Mutating a Minibinder Against a DUF3168 Protein

The target is a DUF3168 domain-containing protein from Hyphomicrobiales.

Target sequence: MSHDAGSQLLAALRARLVADAALEALLGGPGRIHDGPPRDAALPYLAIDTVAGRPIGGVGLDLVEHEIVVSAWSRAGGKREALALADRVDLSLAETPPAPAGHRLVSLRLDRRDARLARDRVTAIATLTFRAVTEAP

Starting binder: RRQQVFNLKIAARHFKALAQLVGDPTVIARLRAVARAPGDPAAAFRALVRDLIEKLGDRDEKAARFGEFLLDQGPDDPAILREFAREILRELQ

Here is the predicted structure of the unmutated complex.
Amino acid sequence: MSHDAGSQLLAALRARLVADAALEALLGGPGRIHDGPPRDAALPYLAIDTVAGRPIGGVGLDLVEHEIVVSAWSRAGGKREALALADRVDLSLAETPPAPAGHRLVSLRLDRRDARLARDRVTAIATLTFRAVTEAP
Amino acid sequence: RRQQVFNLKIAARHFKALAQLVGDPTVIARLRAVARAPGDPAAAFRALVRDLIEKLGDRDEKAARFGEFLLDQGPDDPAILREFAREILRELQ
């Protein structure tokens, strides 16, 4: 395959979430889902970050384990909007799992969900941490 | 924690590879016990995986990580776990 598993998984996750009409409605329109932290992005928004994967398959089998962080950022007041966005992300991926090009998705699991206020005490951040495993063909 | 995806057929192929690398003669009988468990099979399945990791030792780091992946992120639902055991048995037979 010409692209690494992490890049393909990130692209598939973003494509899935971009295609979710309910999520777009909660975000207030298109262009709100970013690969990594954006600069000067309109709120609310989602940012997706894929931490480096590691091989886990033996005997000539190519499994890669990934950690994926999806964060929802909001300034609507309190944590409610950020948590609603995170809830929709979780449901969206369960309804229609991502399909990484040139790879098979073996496992996708939500490990952690939390929310906090940023240092400015106005911006709320809800964070989902997923664990995923992909198989190369 | 919530499992959005767990592909039983792919995971079973990798379990087979781990089991064959270890060569433990008790694996089929233990998988049958998991598949037929009237209650929650999780403890029996987890014990099997831990035993395979221990017997594997440091012979194959990636195979050990697959075993650890199953302990950490494998299915918790008893029905899915029984079906996973059946899928592994299909691969071994």

All structures and outcomes here are computed predictions rather than measurements, and real binding may differ.

Q: Where does Q4E+I10T stand relative to the starting design in predicted binding?

A: Behind it. Gln4, on the binder's strand, hydrogen-bonds to the target's Asp90, lies against Leu93 and Ala94, and pairs backbones with Leu108. Glu4 only grazes Leu108, perhaps repelled by Asp90, and neighboring strand bonds disappear. In the first helix, the smaller Thr10 loses the target's Arg104. Either mutation could be responsible.

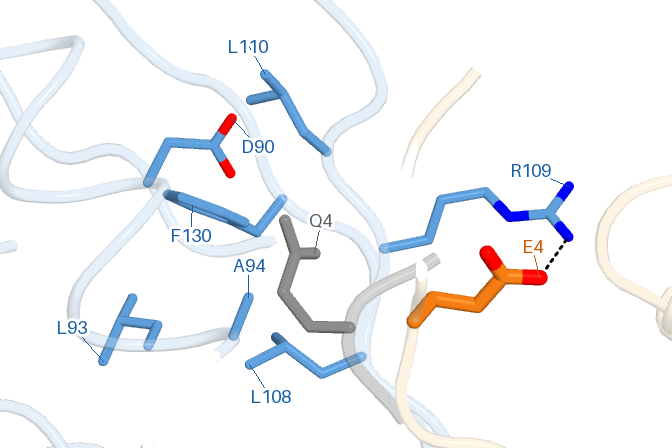
Q4E near the target's Asp90 and Leu108, with the old side chain gray, the new one orange and target residues blue. Here and below, any dashes link polar atoms that lie close in one sampled model; the discussion ignores those that don't recur across predictions.

Q: Does Q3H+I10S reduce the binder's predicted affinity?

A: Yes, it does. His3 still touches the target's Arg109 but lacks Gln3's hydrogen bond to the Leu108 backbone. Ser10 hydrogen-bonds to the target's Glu135 but, like threonine, loses Arg104. Isoleucine's greasy bulk may matter, though neither round isolates it.

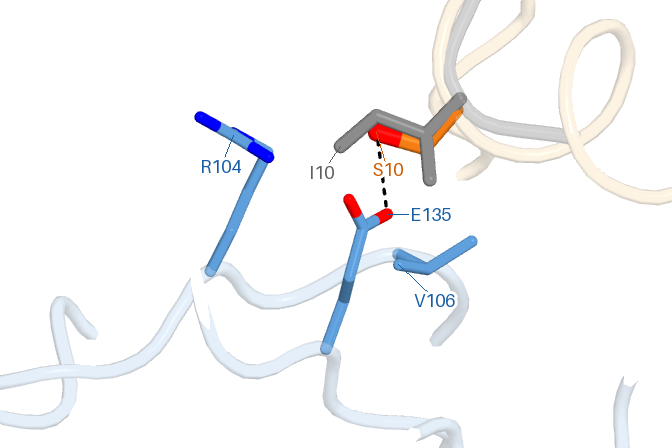
I10S with the target's Arg104, Val106 and Glu135.

Q: Would you keep L21E+A64V or drop it?

A: Keep it; predicted binding improves, and this becomes the current lead. Leu21, in the binder's first helix, only brushes the target's Val59, and Glu21 makes no lasting contact. Neither alanine nor valine at position 64, in the fourth helix, engages the target. Their contacts do not explain the gain.

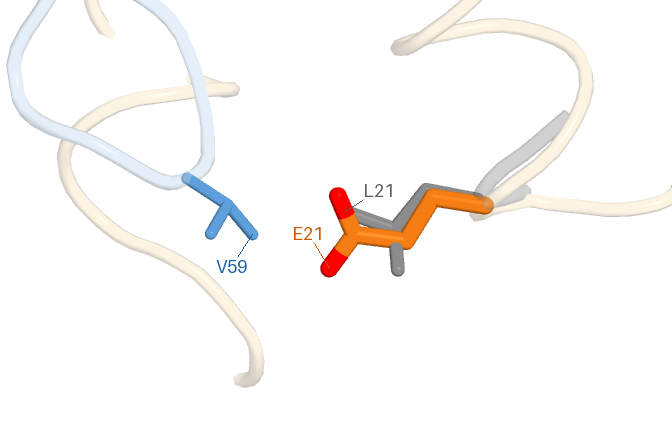
L21E near the target's Val59.

Q: Would R65L be a step backward for this binder?

A: No, the prediction is more like standing still, so the lead is unchanged. Arg65, in the binder's fourth helix, hydrogen-bonds to the backbone of the target's Pro55 but sits near the positive Arg54. Leucine sheds both the bond and the like charge while still touching Ile56, so the effects may cancel.

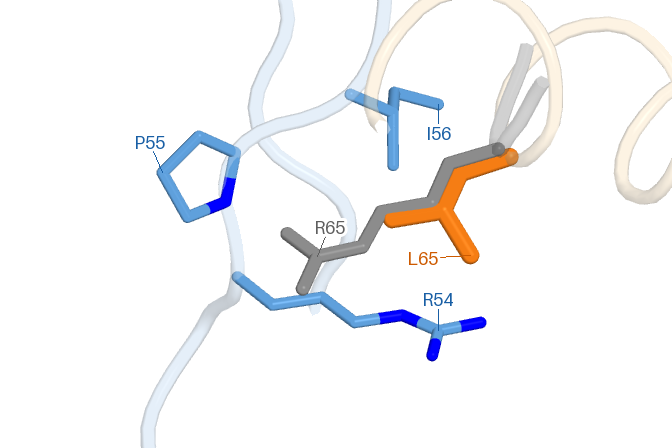
R65L with the target's Arg54, Pro55 and Ile56.

Q: Where does Q4N+K62Q rank against the current lead in modelled binding?

A: About level, and it is not adopted. The shorter Asn4 keeps backbone pairing with the target's Leu108 but no longer reaches Asp90 or Leu93. In the fourth helix, Gln62 keeps lysine's backbone bond to the target's Gly57 and loses Pro55 and Leu61. These losses have no clear net cost.

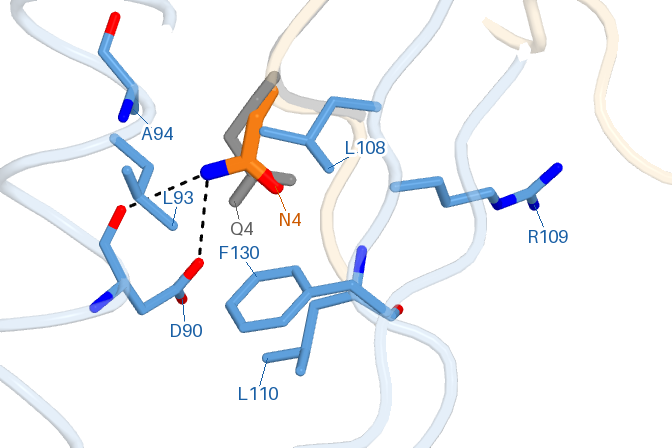
Q4N with the target's Asp90, Leu93, Ala94 and Leu108.

Q: Is D60Y expected to weaken binding?

A: Yes, it weakens it. Asp60, in a binder loop, skims the target's Gly58, and tyrosine finds no steady partner. The binder's Gln3, Gln73 and Gly74 lose hydrogen bonds to the target's Arg109, which suggests an indirect effect on how the binder sits.

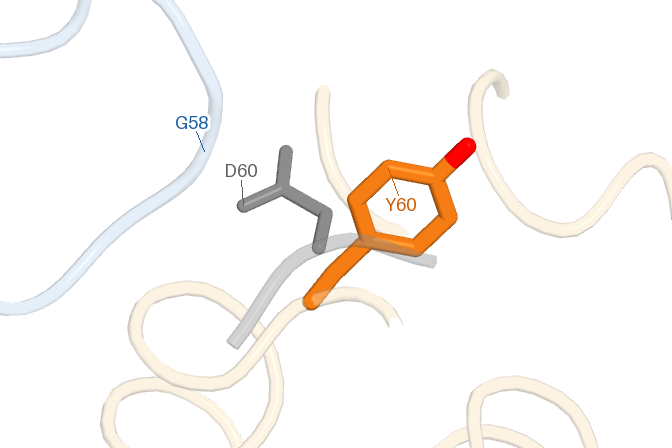
D60Y near the target's Gly58.

Q: Should Q4F stay or go?

A: It stays; predicted binding improves greatly, giving a new lead. Phe4 gives up glutamine's hydrogen bonds to the target's Asp90 and Leu110 but keeps the backbone pairing with Leu108. It nestles among Leu93, Ala94, Leu108, Leu110 and Phe130, also touching Asp90 and Arg109. This largely hydrophobic pocket probably rewards burial of a flat, nonpolar ring.

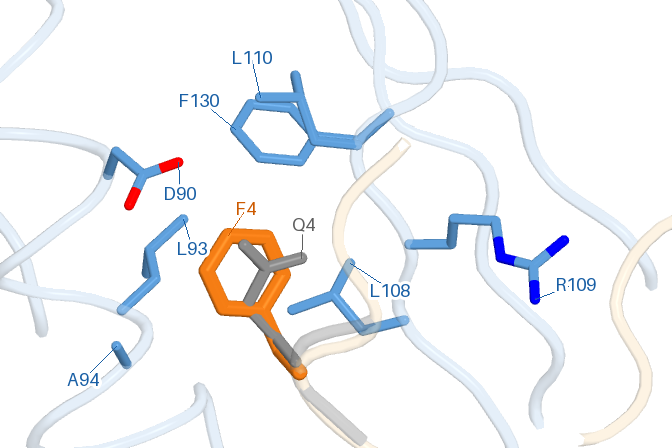
Q4F among the target's Leu93, Ala94, Leu108, Leu110 and Phe130.

Q: Would K62Q+A63M set the binder back?

A: No, it is a predicted step forward and becomes the lead. In this lead Lys62 rests against the target's Pro55 and Ile56. Gln62 retains both and adds hydrogen bonds to the backbone of Gly57, Gly58 and Gly60, a glycine-rich stretch well suited to an amide partner. Met63, like alanine, just skirts Gly57 and Gly58. The contacts point to glutamine, but it made no such network alongside Q4N, so the credit stays with the pair.

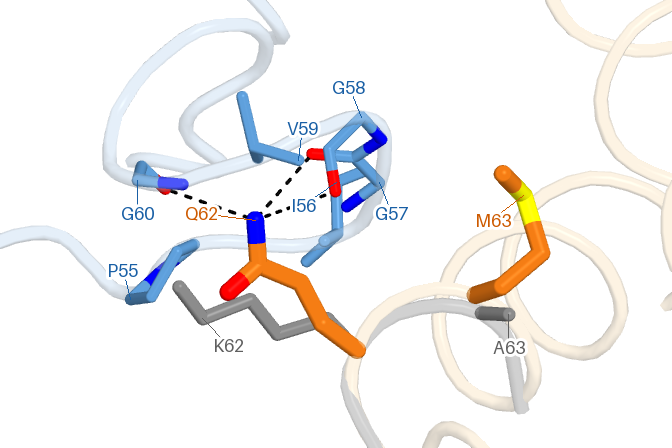
K62Q+A63M beside the target's Pro55 through Gly60.

Q: How does F4I compare with the current lead in predicted binding?

A: It falls behind. Ile4 still touches the target's Ala94, Leu108 and Phe130 but loses Asp90, Leu93, Arg109 and Leu110. Hydrophobicity alone seems insufficient, since the smaller, branched side chain fills less of the pocket.

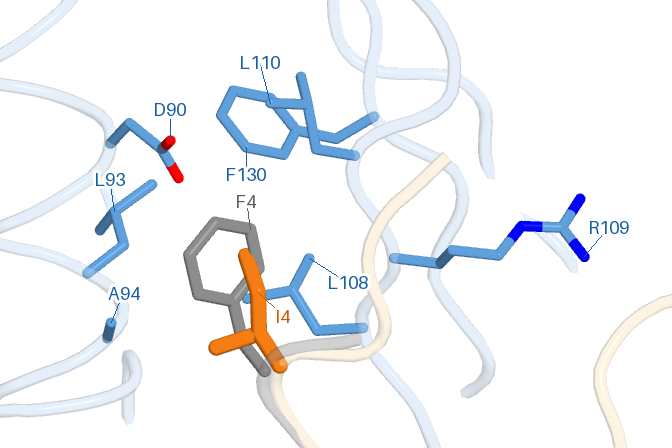
F4I with the target's Leu93, Leu108, Leu110 and Phe130.

Q: Does V5I+M63Q lower the computed affinity?

A: Yes, it lowers it. On the binder's strand, Ile5 keeps valine's contacts with the target's Pro97, Leu105 and Ser107 and the backbone bond to Leu108, but no longer nests against that leucine. Gln63 lies closer to the target's Gly57 and Gly58 than methionine does. These small shifts do not reveal which mutation hurts.

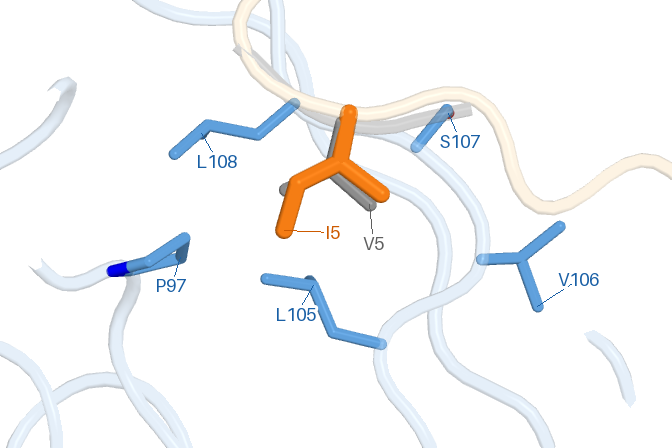
V5I with the target's Pro97, Leu105, Ser107 and Leu108.

Q: Is Q3E one to keep or to drop?

A: Drop it; predicted binding suffers. The binder's Gln3 lies against the target's Arg109, so a negative charge might look attractive. Yet Glu3 forms no salt bridge and only grazes Arg109 and Leu108. It may pay for shedding water without gaining a partner.

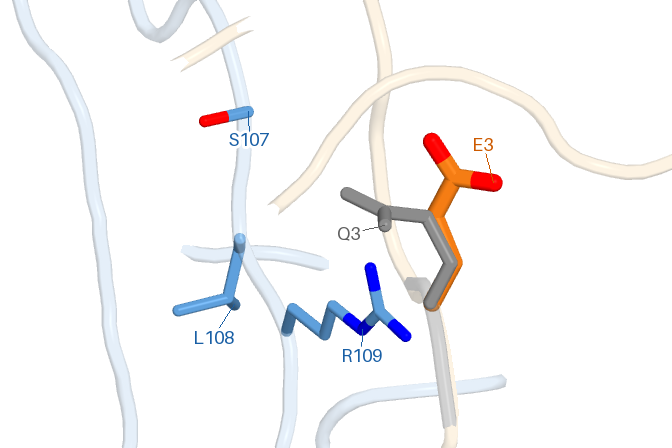
Q3E near the target's Leu108 and Arg109.

Q: Would V5A+F69H be a step backward?

A: Yes, modelled binding worsens. Ala5 keeps its backbone bond but loses valine's close fit against the target's Ser107 and Leu108. In the fourth helix, His69 still touches the target's Ile56 and Val133 and adds hydrogen bonds to Glu65 and Ser107. These may not repay the nonpolar surface lost at the two positions.

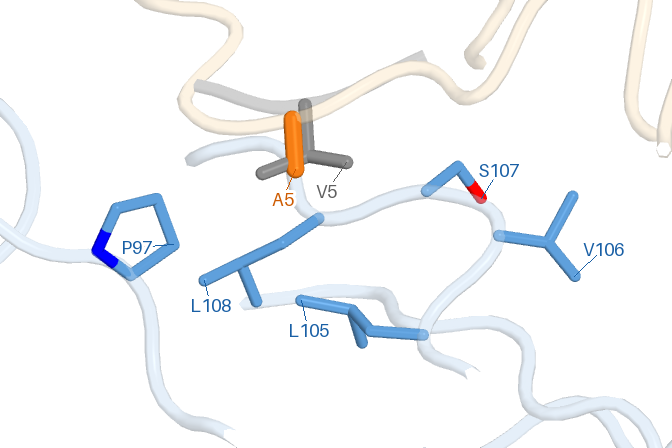
V5A with the target's Pro97, Leu105, Ser107 and Leu108.

Q: Where do the predictions place F6Y+R65M relative to the current lead?

A: Far behind. On the binder's strand, Tyr6 touches the target's Ser107 just as phenylalanine does. Met65 keeps the target's Ile56 but loses Arg54 and the hydrogen bond to Pro55, while the binder's Gln62 also slips off Pro55. The contacts do not readily explain so large a drop.

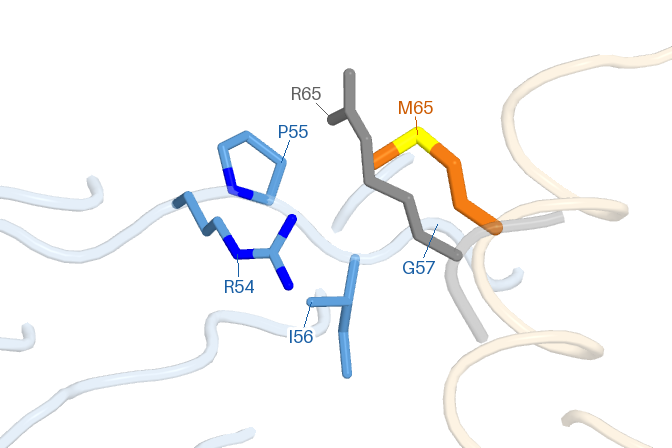
R65M with the target's Arg54, Pro55 and Ile56.

Q: Does R1Y+F4W reduce predicted affinity?

A: Yes, sharply. At the binder's tip, Tyr1 escapes arginine's like-charge pairing with the target's Arg109 but loses that contact too, merely brushing Leu110. Trp4 touches only Leu108 and loses the backbone pairing. Tryptophan is plausibly too big for the pocket, though Tyr1 may share the blame.

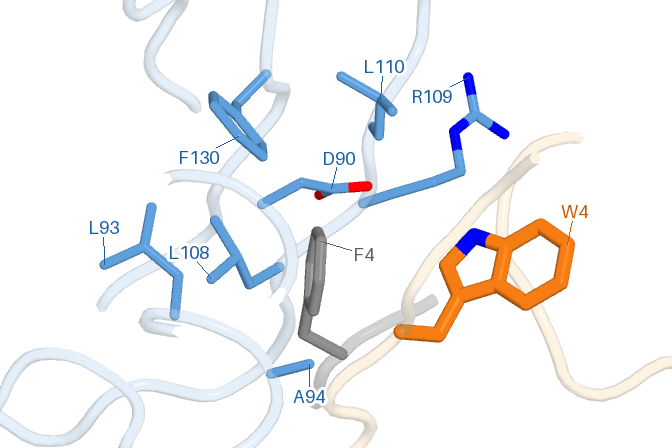
F4W with the target's Leu93, Leu108, Leu110 and Phe130.

Q: Would you carry H14N forward or leave it?

A: Leave it; predicted binding declines. His14, in the binder's first helix, touches the target's Leu63 and hydrogen-bonds to Glu135. Asn14 keeps Leu63 and adds Leu61 but loses the bond, perhaps because it is too short to reach.

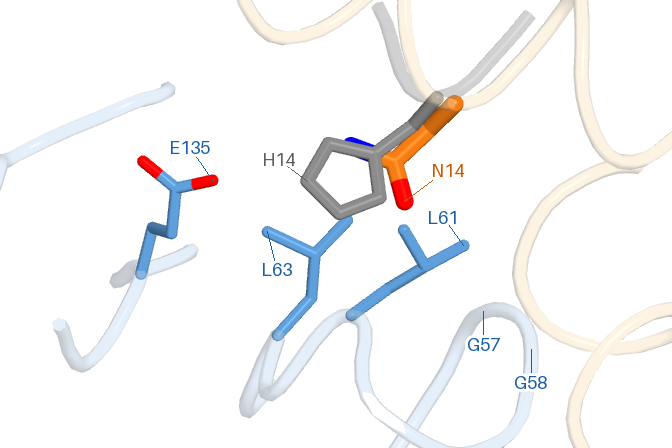
H14N with the target's Leu61, Leu63 and Glu135.

Q: Would R65M alone be a setback?

A: Yes, computed binding worsens. Met65 touches the target's Arg54 and Ile56 but cannot hydrogen-bond to Pro55, and the binder's Gln62 loses Ile56 and its bond to Gly60. Leucine gave up the Pro55 bond harmlessly in an earlier lead, so the cost may lie in unsettling Gln62. The steeper fall with F6Y+R65M suggests that Tyr6 adds its own penalty.

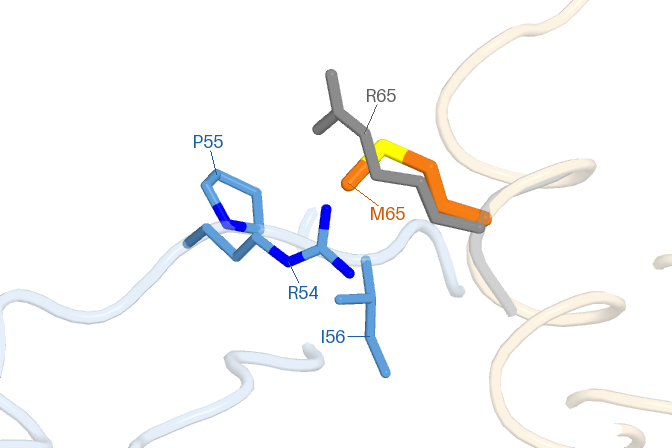
R65M beside the target's Arg54, Pro55 and Ile56.

Q: Where does F4Y+F66R stand against the current lead in expected binding?

A: A long way behind. Tyr4 keeps phenylalanine's pocket contacts and adds a hydrogen bond to the target's Asp90. In the fourth helix, Arg66 loses Phe66's contact with the target's Leu63 and its backbone bond to Ile56, touching Gly57 instead. A charge at this nonpolar site is the likelier cause, but Tyr4 is not tested alone.

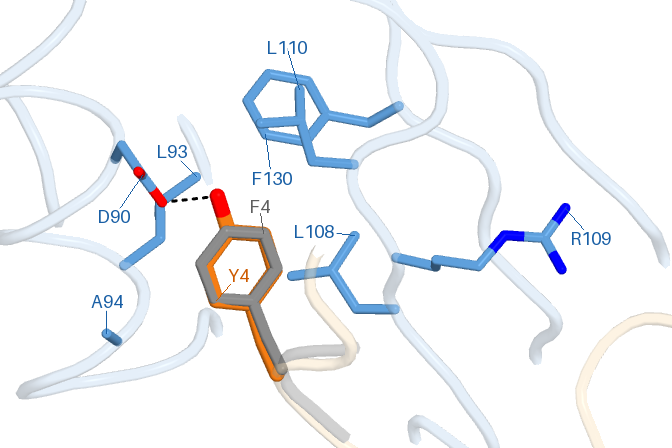
F4Y with the target's Asp90, Leu93, Leu108 and Phe130.

Q: Does F6W+I10W cut the binder's predicted affinity?

A: Yes, severely. The binder's Phe6 normally meets the target's Ser107, and Ile10 meets Arg104, Val106 and Glu135. With both tryptophans, the binder cannot be placed reliably, so their contacts are unknown. Crowding is only a guess.

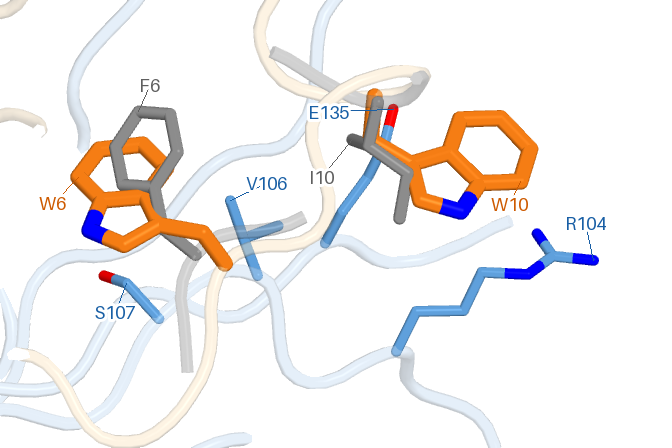
F6W+I10W with the target's Arg104, Val106, Ser107 and Glu135.

Q: Would you keep M63Y or drop it?

A: Drop it; modelled binding suffers. The binder's Met63 only skirts the target's Gly57 and Gly58. Tyr63 presses against Gly58, and the neighboring Gln62 loses its bond to Gly60, so the ring may disturb the fit along this loop.

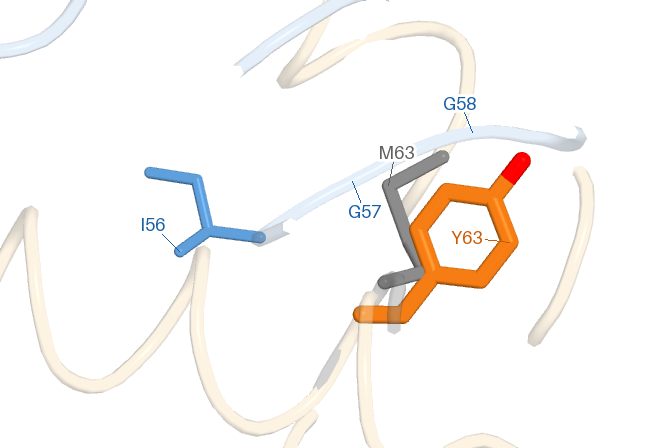
M63Y with the target's Ile56, Gly57 and Gly58.

The best design overall carries Q4F+L21E+K62Q+A63M+A64V. It is predicted to bind far better than the start, with a confidently modelled interface.

Final binder: RRQFVFNLKIAARHFKALAQEVGDPTVIARLRAVARAPGDPAAAFRALVRDLIEKLGDRDEQMVRFGEFLLDQGPDDPAILREFAREILRELQ

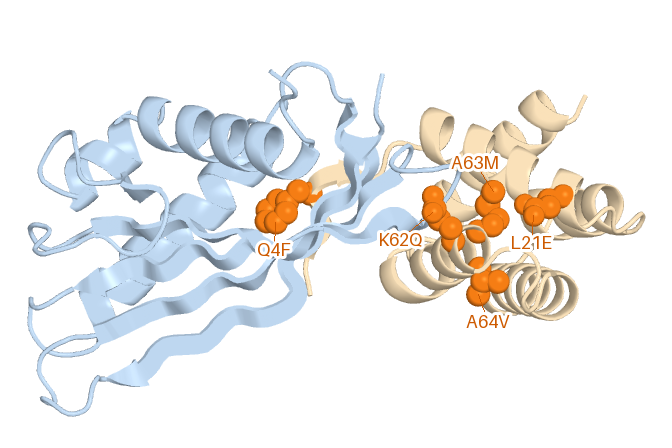
The final complex, with the target pale blue, the binder pale orange and side chains that differ from the start as orange spheres.

What does this target want? The predictions favor a binder strand that pairs backbones with the target's Leu108 and Leu110, anchored by phenylalanine at position 4 in the pocket of Leu93, Leu108, Leu110 and Phe130. That is the only gain traced to a single mutation. Around it they favor neutral glutamine at 3 and, less certainly, valine at 5 and phenylalanine at 6, with Arg2 forming a salt bridge to the target's Asp90.

In the binder's first helix, they favor hydrophobic Ile10 against the target's Val106, with Arg13 and His14 engaging Glu135. In the fourth, they favor Gln62, alongside Met63, bonding to the target's glycine-rich backbone, Arg65 reaching Pro55, and nonpolar rings at 66 and 69.

They argue against glutamate at binder position 3, isoleucine at 4, asparagine at 14, methionine at 65 and tyrosine at 60 or 63. Paired mutations also caution against glutamate at 4, small polar residues at 10, a charge at 66 and tryptophan at 4, 6 or 10.